# Nanobody edits against Arabidopsis TCHQD

The target was glutathione S-transferase TCHQD from Arabidopsis thaliana.

Target sequence: MQLYHHPYSIDSQRVRLALEEKGIDYTSYHVNPITGKHMDPSFFRMNPNAKLPVFRNGSHIILDTIEIIEYLERIAEVSSGIEDATFNREVVEWMRKIREWESKLFTLAHIPDNRRLYVSKFLRMVVIARMAESPDLASAYHRKLREAYDTEDKLKDPGALRRSKDHLLRLLDEVETKLEGTTYLAGNEFSMADVMLIPVLARLSLLDLEEEYISSRKNLAEYWALVRRRPSYKKVIGRYFNGWRKYATLVKTWMFVRVRSLLRKY

Starting nanobody sequence: QVQLQESGGGLVQPGGSLRLSCAASGFTFSSYAMSWVRQAPGEGREWVSSISSSGGSTYYADSVKGRFTIARDNVKNTLYLLMDSLKSDDTAVYYCARDYRYSGWYKPYFDSWGQGTQVTVSS

Folding the sequences together gives this model.
């Protein structure tokens, strides 16, 4: 089993948490989306959405995060017996609800202005170049180009940013209320609903927003402390969020963007 | 209020082709796996084909594999079944069904159905 991912991608973290919690062995391939490598024609043929993660098991390629998680649930259930955790309707409804919050816009809104539009413009330039090199993929690249323009438009829209924040606040209030009666999101046992939520909380921690969004909510704060003690969290997220690795990653990303800007490579 | 409305059925000769459509509304179409299920006169329902929420994975019953193609358009909220090389055995009412899960690839969990569209294959 192969996973193409980046350690700081929310959806990549979701799939890796699922793999670790189920004890499933996989080969990890790091792909940095800031460099535009996920737009290379060979990778794009396997992954026409140009999104991480990409899961592969033999000839079977799965691109959607929740579809991957449901596949992993099935593999685990075949080896262990009858009760399929993906049959739990509450777990599926939580996964759907958590996915609806758009983390990309929220994250980009917390990056300094001088960097966030440059990254979007760079990706548009890479897509245009790839369309010229691979005419057989032109319609898929055109779709990615339109997505980049849509993102840039939303970043200029204060209403879109406010709606993303308000959506997150409503989601976390719902989670706070649920955790009043249960240890984990879909009950007293860890489930794939928690796998979907934990990377959202980790993103808030990465952006230095824990006090505003997490610590202000008693049950959520206790939950956050609890889930960070899990071996899966430490391996998938905690290992990359320690000060040295986090700092090094931010510095490398900043330097790459800065060098490309100075060289006028759009 | 989940709504599924099938169309495109009709009378066709053996070896002919049809395209079935299912217009979906009242829910986030792209968050659900979808299936086609058929019922021949005097028989139980037979699963025909399924497609994952993203459209990335498709599955077919052995009886239709290679002849039928399932597709979806998540912008238009429409599910399709392209039926080629039709046989008299394909005569049935075809139903569009929603799976509450995303992948739909092994044990579909149908929670909503359309009213069906008649396909008749006769010489």
């Amino acid at each position: 089993m192969q996973l193409y991912h980046h350690p700081y991608s929310i959806d990549s973290q979701r799939v890796r948490l699922a793999l670790e919690e189920k004890g499933i062995d996989y080969t990890s391939y790091h792909v940095n989306p800031i460099t535009g490598k996920h737009m290379d024609p060979s990778f794009f043929r396997m992954n026409p959405n140009a999104k991480l993660p990409v899961f592969r098991n033999g000839s079977h390629i799965i691109l959607d995060t929740i579809e991957i998680i449901e596949y992993l649930e099935r593999i685990a259930e075949v080896s262990s017996g009858i009760e399929d955790a993906t049959f739990n309707r509450e777990v599926v409804e939580w996964m759907r609800k958590i996915r609806e919050w758009e983390s990309k816009l929220f994250t980009l809104a917390h990056i300094p202005d001088n960097r966030r539009l440059y990254v979007s413009k760079f990706l548009r330039m890479v897509v245009i170049a790839r369309m010229a090199e691979s005419p057989d993929l032109a319609s898929a690249y055109h779709r990615k180009l339109r997505e980049a323009y849509d993102t840039e438009d939303k970043l200029k829209d204060p209403g879109a940013l406010r709606r993303s924040k308000d959506h997150l606040l409503r989601l976390l209030d719902e989670v706070e209320t649920k955790l009043e009666g249960t240890t984990y999101l879909a009950g007293n046992e860890f489930s794939m609903a928690d796998v979907m939520l934990i990377p959202v909380l980790a993103r808030l921690s990465l952006l230095d927003l824990e006090e505003e969004y997490i610590s202000s909510r008693k049950n959520l704060a206790e939950y956050w402390a609890l889930v960070r003690r899990r071996p899966s969290y430490k391996k998938v997220i905690g290992r990359y969020f320690n000060g040295w690795r986090k700092y090094a990653t931010l510095v490398k990303t900043w330097m790459f963007v800065r060098v490309r800007s100075l060289l006028r490579k759009y | 209020q989940v709504q599924l409305q099938e169309s495109g059925g009709g009378l066709v000769q053996p070896g002919g082709s049809l395209r079935l459509s299912c217009a979906a509304s009242g829910f986030t179409f792209s968050s659900y796996a979808m299936s086609w299920v058929r019922q021949a006169p005097g028989e139980g329902r037979e699963w025909v084909s399924s497609i994952s929420s993203s459209g990335g994975s498709t599955y077919y019953a052995d009886s239709v594999k290679g002849r039928f193609t399932i597709a979806r358009d998540n912008v238009k909220n429409t599910l399709y079944l392209l039926m080629d090389s039709l046989k008299s055995d394909d005569t049935a009412v075809y139903y569009c069904a929603r799976d509450y899960r995303y992948s739909g690839w092994y044990k579909p969990y149908f929670d909503s159905w359309g009213q069906g569209t008649q396909v008749t294959v006769s010489s």

Nothing here was measured; every structure and outcome is a computed prediction.

## CDR1 and CDR2 at the edge of the site

The first edit to the binder, S57T, was predicted to be harmful. S57, in CDR2, had only grazed target H60, and threonine kept no lasting contact. Elsewhere, binder S31 stopped resting against target R96, and binder W105 traded target R74 for H60. The branched side chain may have shifted the pose, but the local contacts explained little. The starting sequence remained the working design.

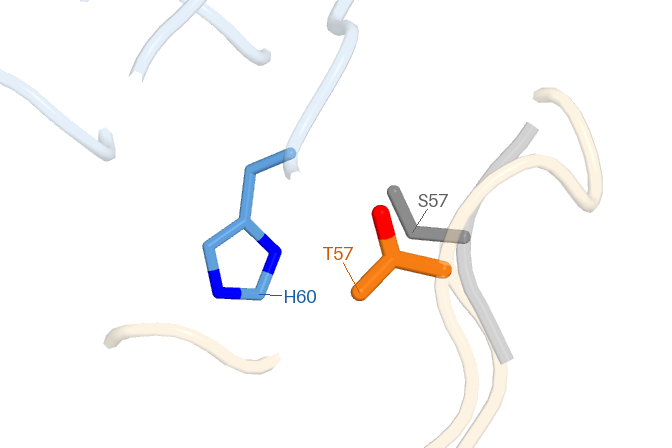
S57T beside target H60, with the old side chain in gray, the new one in orange and the target in blue. Here and below, any dashes link polar atoms that lie close in one sampled model; only those that persist from model to model count as bonds in the text.

S35N, in CDR1, left predicted affinity about the same. Neither serine nor asparagine engaged the target, which fits a position outside the interface. The edit was not kept.

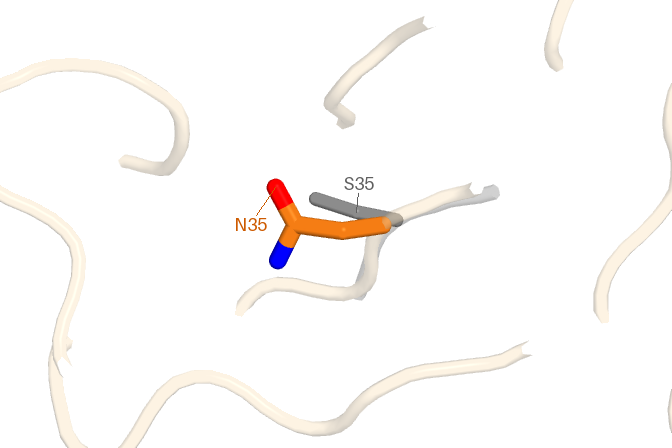
S35N, with no target residue near enough to be drawn.

## CDR3 against target E70 and the F87–R96 stretch

S103Y brought a large predicted loss. This CDR3 serine had hydrogen-bonded to the target's helical E70 through both backbone and side chain. With tyrosine, the binder could not be placed reliably, so its new contacts were unknown. A ring was probably too bulky for a spot where a small hydroxyl met the carboxylate, and the serine stayed.

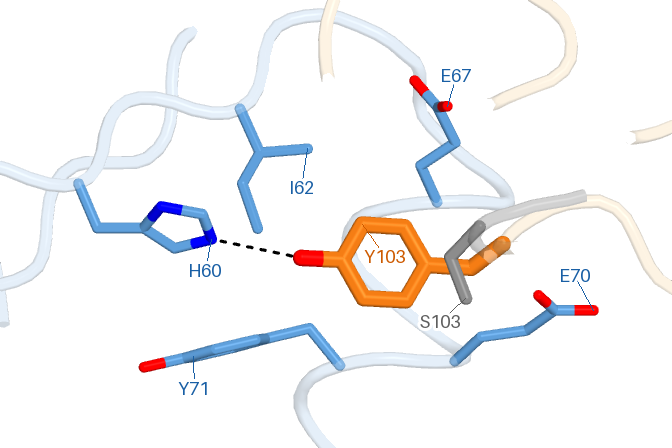
S103Y among target H60, I62, E67, E70 and Y71.

With S57T/Y100W/Y106W, predicted affinity fell sharply. In the working design, binder Y100 lay against target F87, R89 and V92 and hydrogen-bonded to the F87 backbone, while binder Y106 leaned on target R74. The edited design gave no trustworthy pose to compare. S57T had been unfavorable alone and may have contributed, but the loss could not be divided among the edits, and all were dropped.

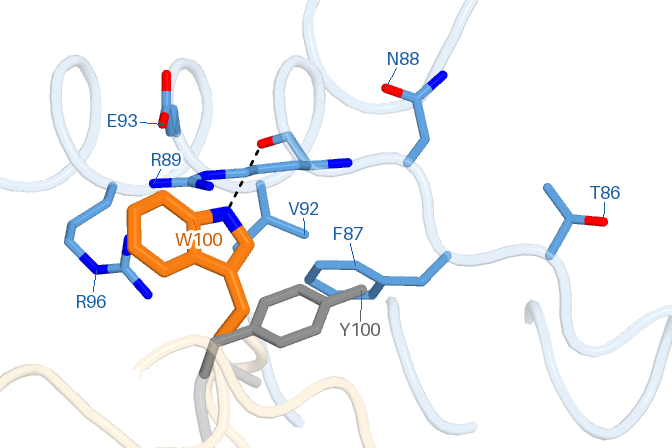
Y100W near target F87, R89, V92 and R96.

Y100W/Y102F was predicted to be harmless, though no gain. Binder W100 lacked the hydroxyl for the bond to the target F87 backbone, but covered F87, N88, R89 and V92. Binder F102 kept the tyrosine's contacts with target I66 and R96 and its backbone bond to E70, and also lay against E70, V92 and R99. This suggested that the hydroxyl at binder position 102 was dispensable. The working design did not change.

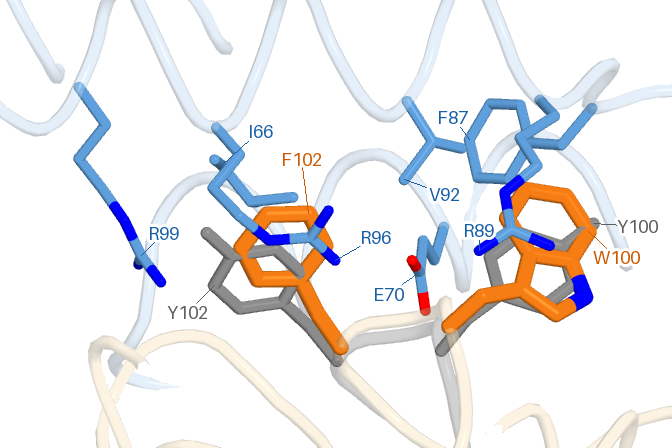
Y100W/Y102F with target I66, E70, F87, R89, V92, R96 and R99.

S31T/S35N/Y100W gave a predicted gain and became the working design. In CDR1, T31 kept the serine's contacts with target R96 and added a side-chain hydrogen bond to it, and neighboring binder Y32 also bonded to that arginine. Binder W100 left target F87 and lay over N88, R89 and V92, keeping its backbone bond to R96. Binder N35 stayed clear of the target. Elsewhere, binder K107 formed a salt bridge with target E77, while binder S103 lost its side-chain bond to target E70. A better hold on R96 is a plausible reason for the gain, but no single edit could be credited.

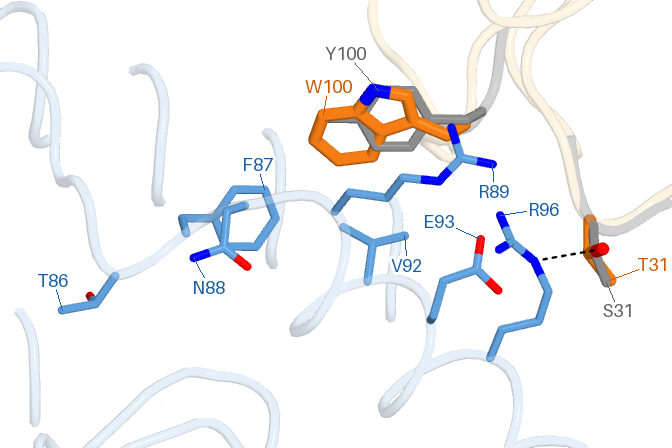
S31T and Y100W around target F87, N88, R89, V92 and R96.

## CDR3 between target R74 and R89

Predicted affinity rose with T31S/Y106W/Y109E, and all three edits were carried forward. Binder Y109 had hydrogen-bonded to target E83, whereas E109 formed a salt bridge with target R89. Binder R98 also no longer sat close to that like-charged arginine. The larger ring of binder W106 stayed on target R74 and reached V78, and the backbone of binder G104 bonded to target E70. Restoring S31 gave up the threonine's extra bond to target R96, so that bond was evidently not essential. Better charge pairing and broader packing may both have helped.

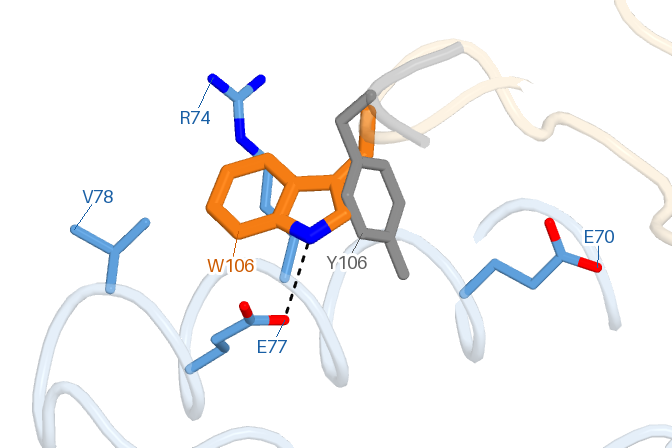
Y106W beside target E70, R74, E77 and V78.

For G104S/W105Y/E109Y, predicted affinity was lower. Binder S104 lacked the glycine's backbone bond to target E70, and binder Y105 rested on target R74 as the tryptophan had. Binder Y109 could not replace the salt bridge to target R89, and binder R98 was again near that positive charge. The lost polar contacts seemed a likelier cause than the ring swap at 105, although the edits were not separated. None was kept.

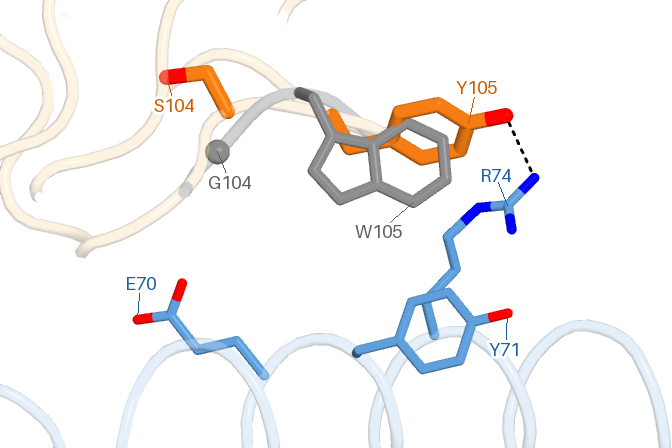
G104S and W105Y near target E70, Y71 and R74.

W100I/Y102N/E109Q was predicted to be very harmful and was discarded. Binder I100 held the backbone bond to target R96 but lost the tryptophan's packing on N88, R89 and V92. Binder N102 still touched target I66, kept its backbone bond to E70 and gained a hydrogen bond to R96, yet no longer lay against V92 or R96. Uncharged binder Q109 lost the salt bridge to target R89. Aromatic rings can cover both a valine and the aliphatic stems of arginines, so their removal probably contributed, along with the lost charge.

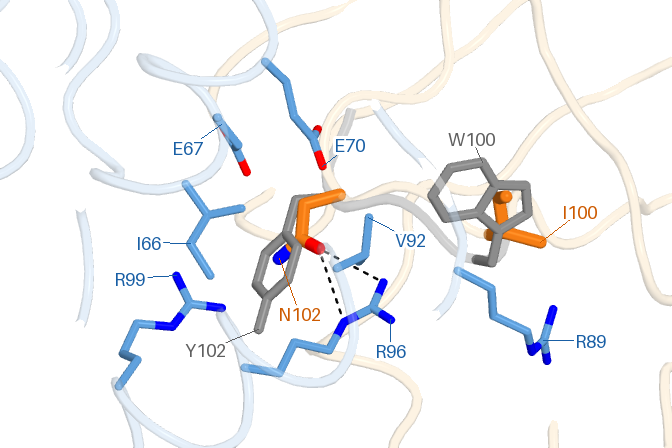
W100I and Y102N facing target I66, E70, R89, V92 and R96.

## The target's H60–I62 strand and the adjoining helix

S57H/W105Y was predicted to be helpful and entered the working design. Binder S57 had only brushed target E67, but H57 settled against H60 and I62 and hydrogen-bonded to H60 and the I61 backbone. Binder W105 had rested on target R74 alone, while Y105 fitted among H60, E70, Y71 and R74, hydrogen-bonding to H60 and, through its backbone, to R74. Binder S103 also regained its side-chain bond to target E70. Rings bearing polar groups appeared to suit this partly polar surface. W105Y had earlier been part of a predicted loss, without these added contacts, so its effect probably depended on the surrounding residues.

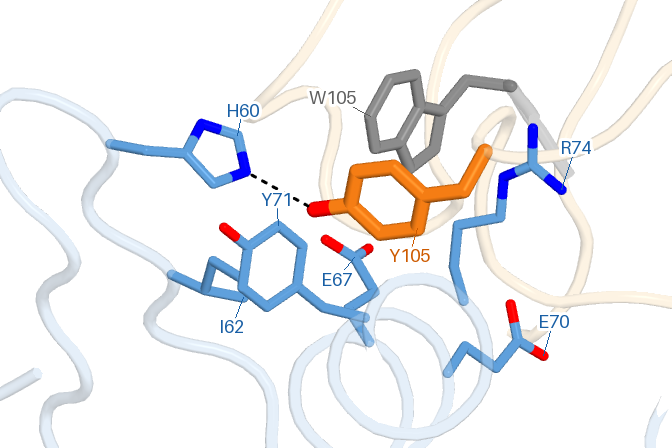
W105Y among target H60, I62, E67, E70, Y71 and R74.

W106H made no appreciable difference to predicted affinity. Like the tryptophan, binder H106 lay against target E73 and R74 and hydrogen-bonded to E77, but it did not reach E70 or F87. Those outer contacts apparently added little. W106 was retained.

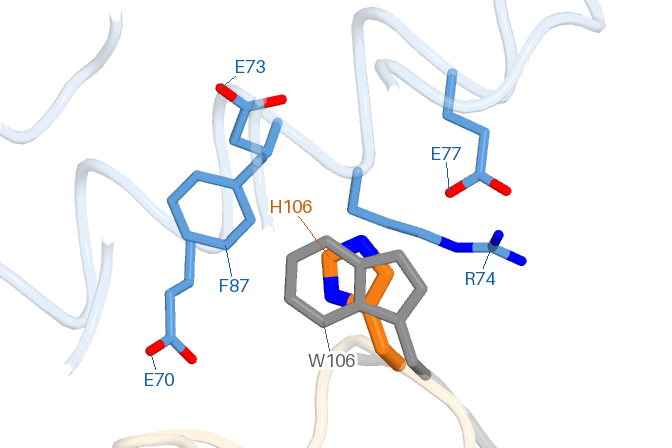
W106H with target E70, E73, R74, E77 and F87.

A large predicted loss followed S50Y/H57T/G104S, and the design was set aside. Binder position 50, in CDR2, made no stable target contact as either residue. Binder T57 gave up the histidine's hold on the target strand, and binder S104 gained backbone and side-chain bonds to target E70. Meanwhile, binder S53 lost its backbone bond to target E67, and binder Y105 lost its bond to target H60 and its packing on E70. The bulky Y50 or the serine at 104 may have displaced the loops, but the cause was not isolated.

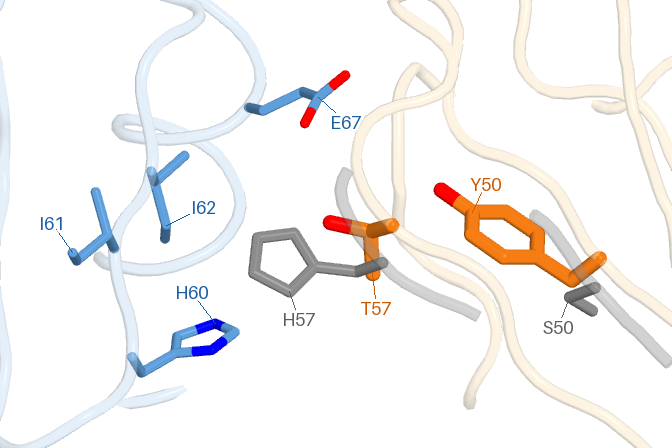
S50Y and H57T shown with target H60, I61, I62 and E67.

S30D/H57T/G104N was predicted to be harmless, with no gain, and was not adopted. Binder positions 30, in CDR1, and 104 had no persistent target contact before or after. Binder T57 only skimmed target H60, and binder Y105 came away from target E70. The contacts did not explain why losing the histidine's bonds cost so little, but the result suggested that H57T alone had not caused the preceding loss.

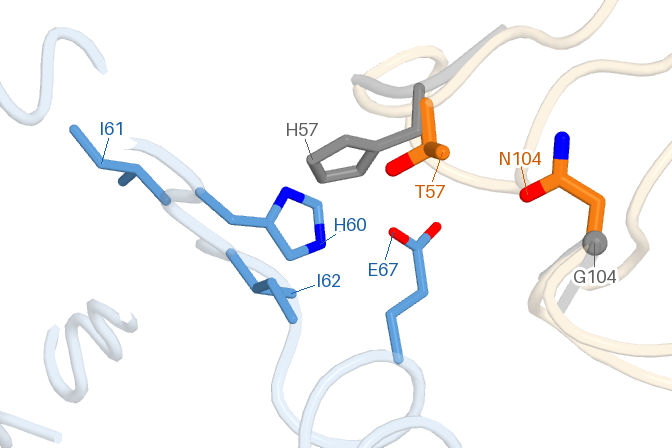
H57T and G104N shown with target H60, I61, I62 and E67.

With H57T/Y102F/G104N, predicted affinity held about level. Binder T57 again let go of most of the target strand, and binder N104, like the glycine, made no regular contact. Binder F102 preserved the packing on target I66, V92 and R96 and the backbone bond to E70, and added R99. Once more, the ring seemed to matter more than its hydroxyl. The working design stayed as it was.

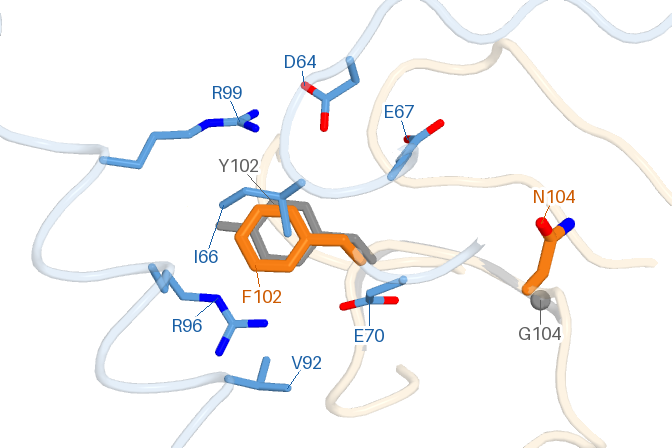
Y102F and G104N shown with target I66, E70, V92, R96 and R99.

## The whole interface

The best design was the one reached with S57H/W105Y. It differed from the start by S35N/S57H/Y100W/W105Y/Y106W/Y109E, its interface was modelled with confidence, and its predicted affinity was far higher.

Final nanobody sequence: QVQLQESGGGLVQPGGSLRLSCAASGFTFSSYAMNWVRQAPGEGREWVSSISSSGGHTYYADSVKGRFTIARDNVKNTLYLLMDSLKSDDTAVYYCARDWRYSGYWKPEFDSWGQGTQVTVSS

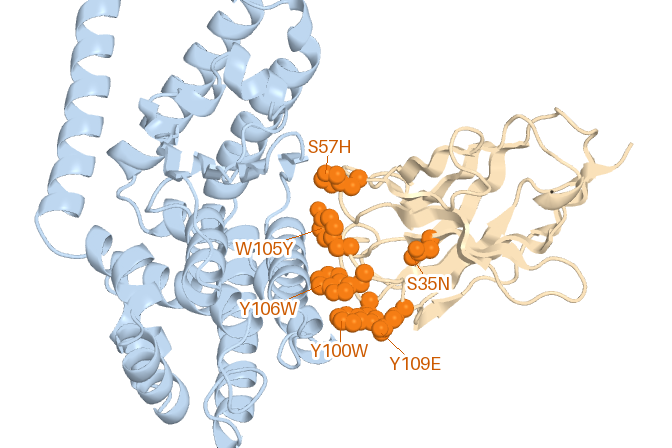
The final complex, with the target in pale blue, the binder in pale orange and side chains that differ from the start as orange spheres.

The predictions favored aromatic CDR3 side chains spread over the target's helices. Binder W100 covered target N88, R89 and V92, and either tyrosine or phenylalanine at binder 102 covered target I66, V92 and R96. Binder Y105 spanned target H60 and R74, while tryptophan or histidine served at binder 106 beside target R74 and E77.

Around these rings, the favored designs met the target's charges with polar partners: binder S53 and S54 at target E67, binder S103 at target E70, binder S31 and Y32 at target R96, and binder D111 at target R89. Glutamate at binder 109 accompanied a predicted gain, and both designs that replaced it fared worse, although its salt bridge was not among the final contacts. Binder H57 engaged the target strand, but threonine was tolerated there in later designs carrying G104N.

The predictions argued most directly against tyrosine at binder 103, and against S57T in the starting sequence. With less certainty, since these edits came in groups, they also disfavored removing the rings at binder 100 and 102, placing tyrosine at 50 and placing serine at 104.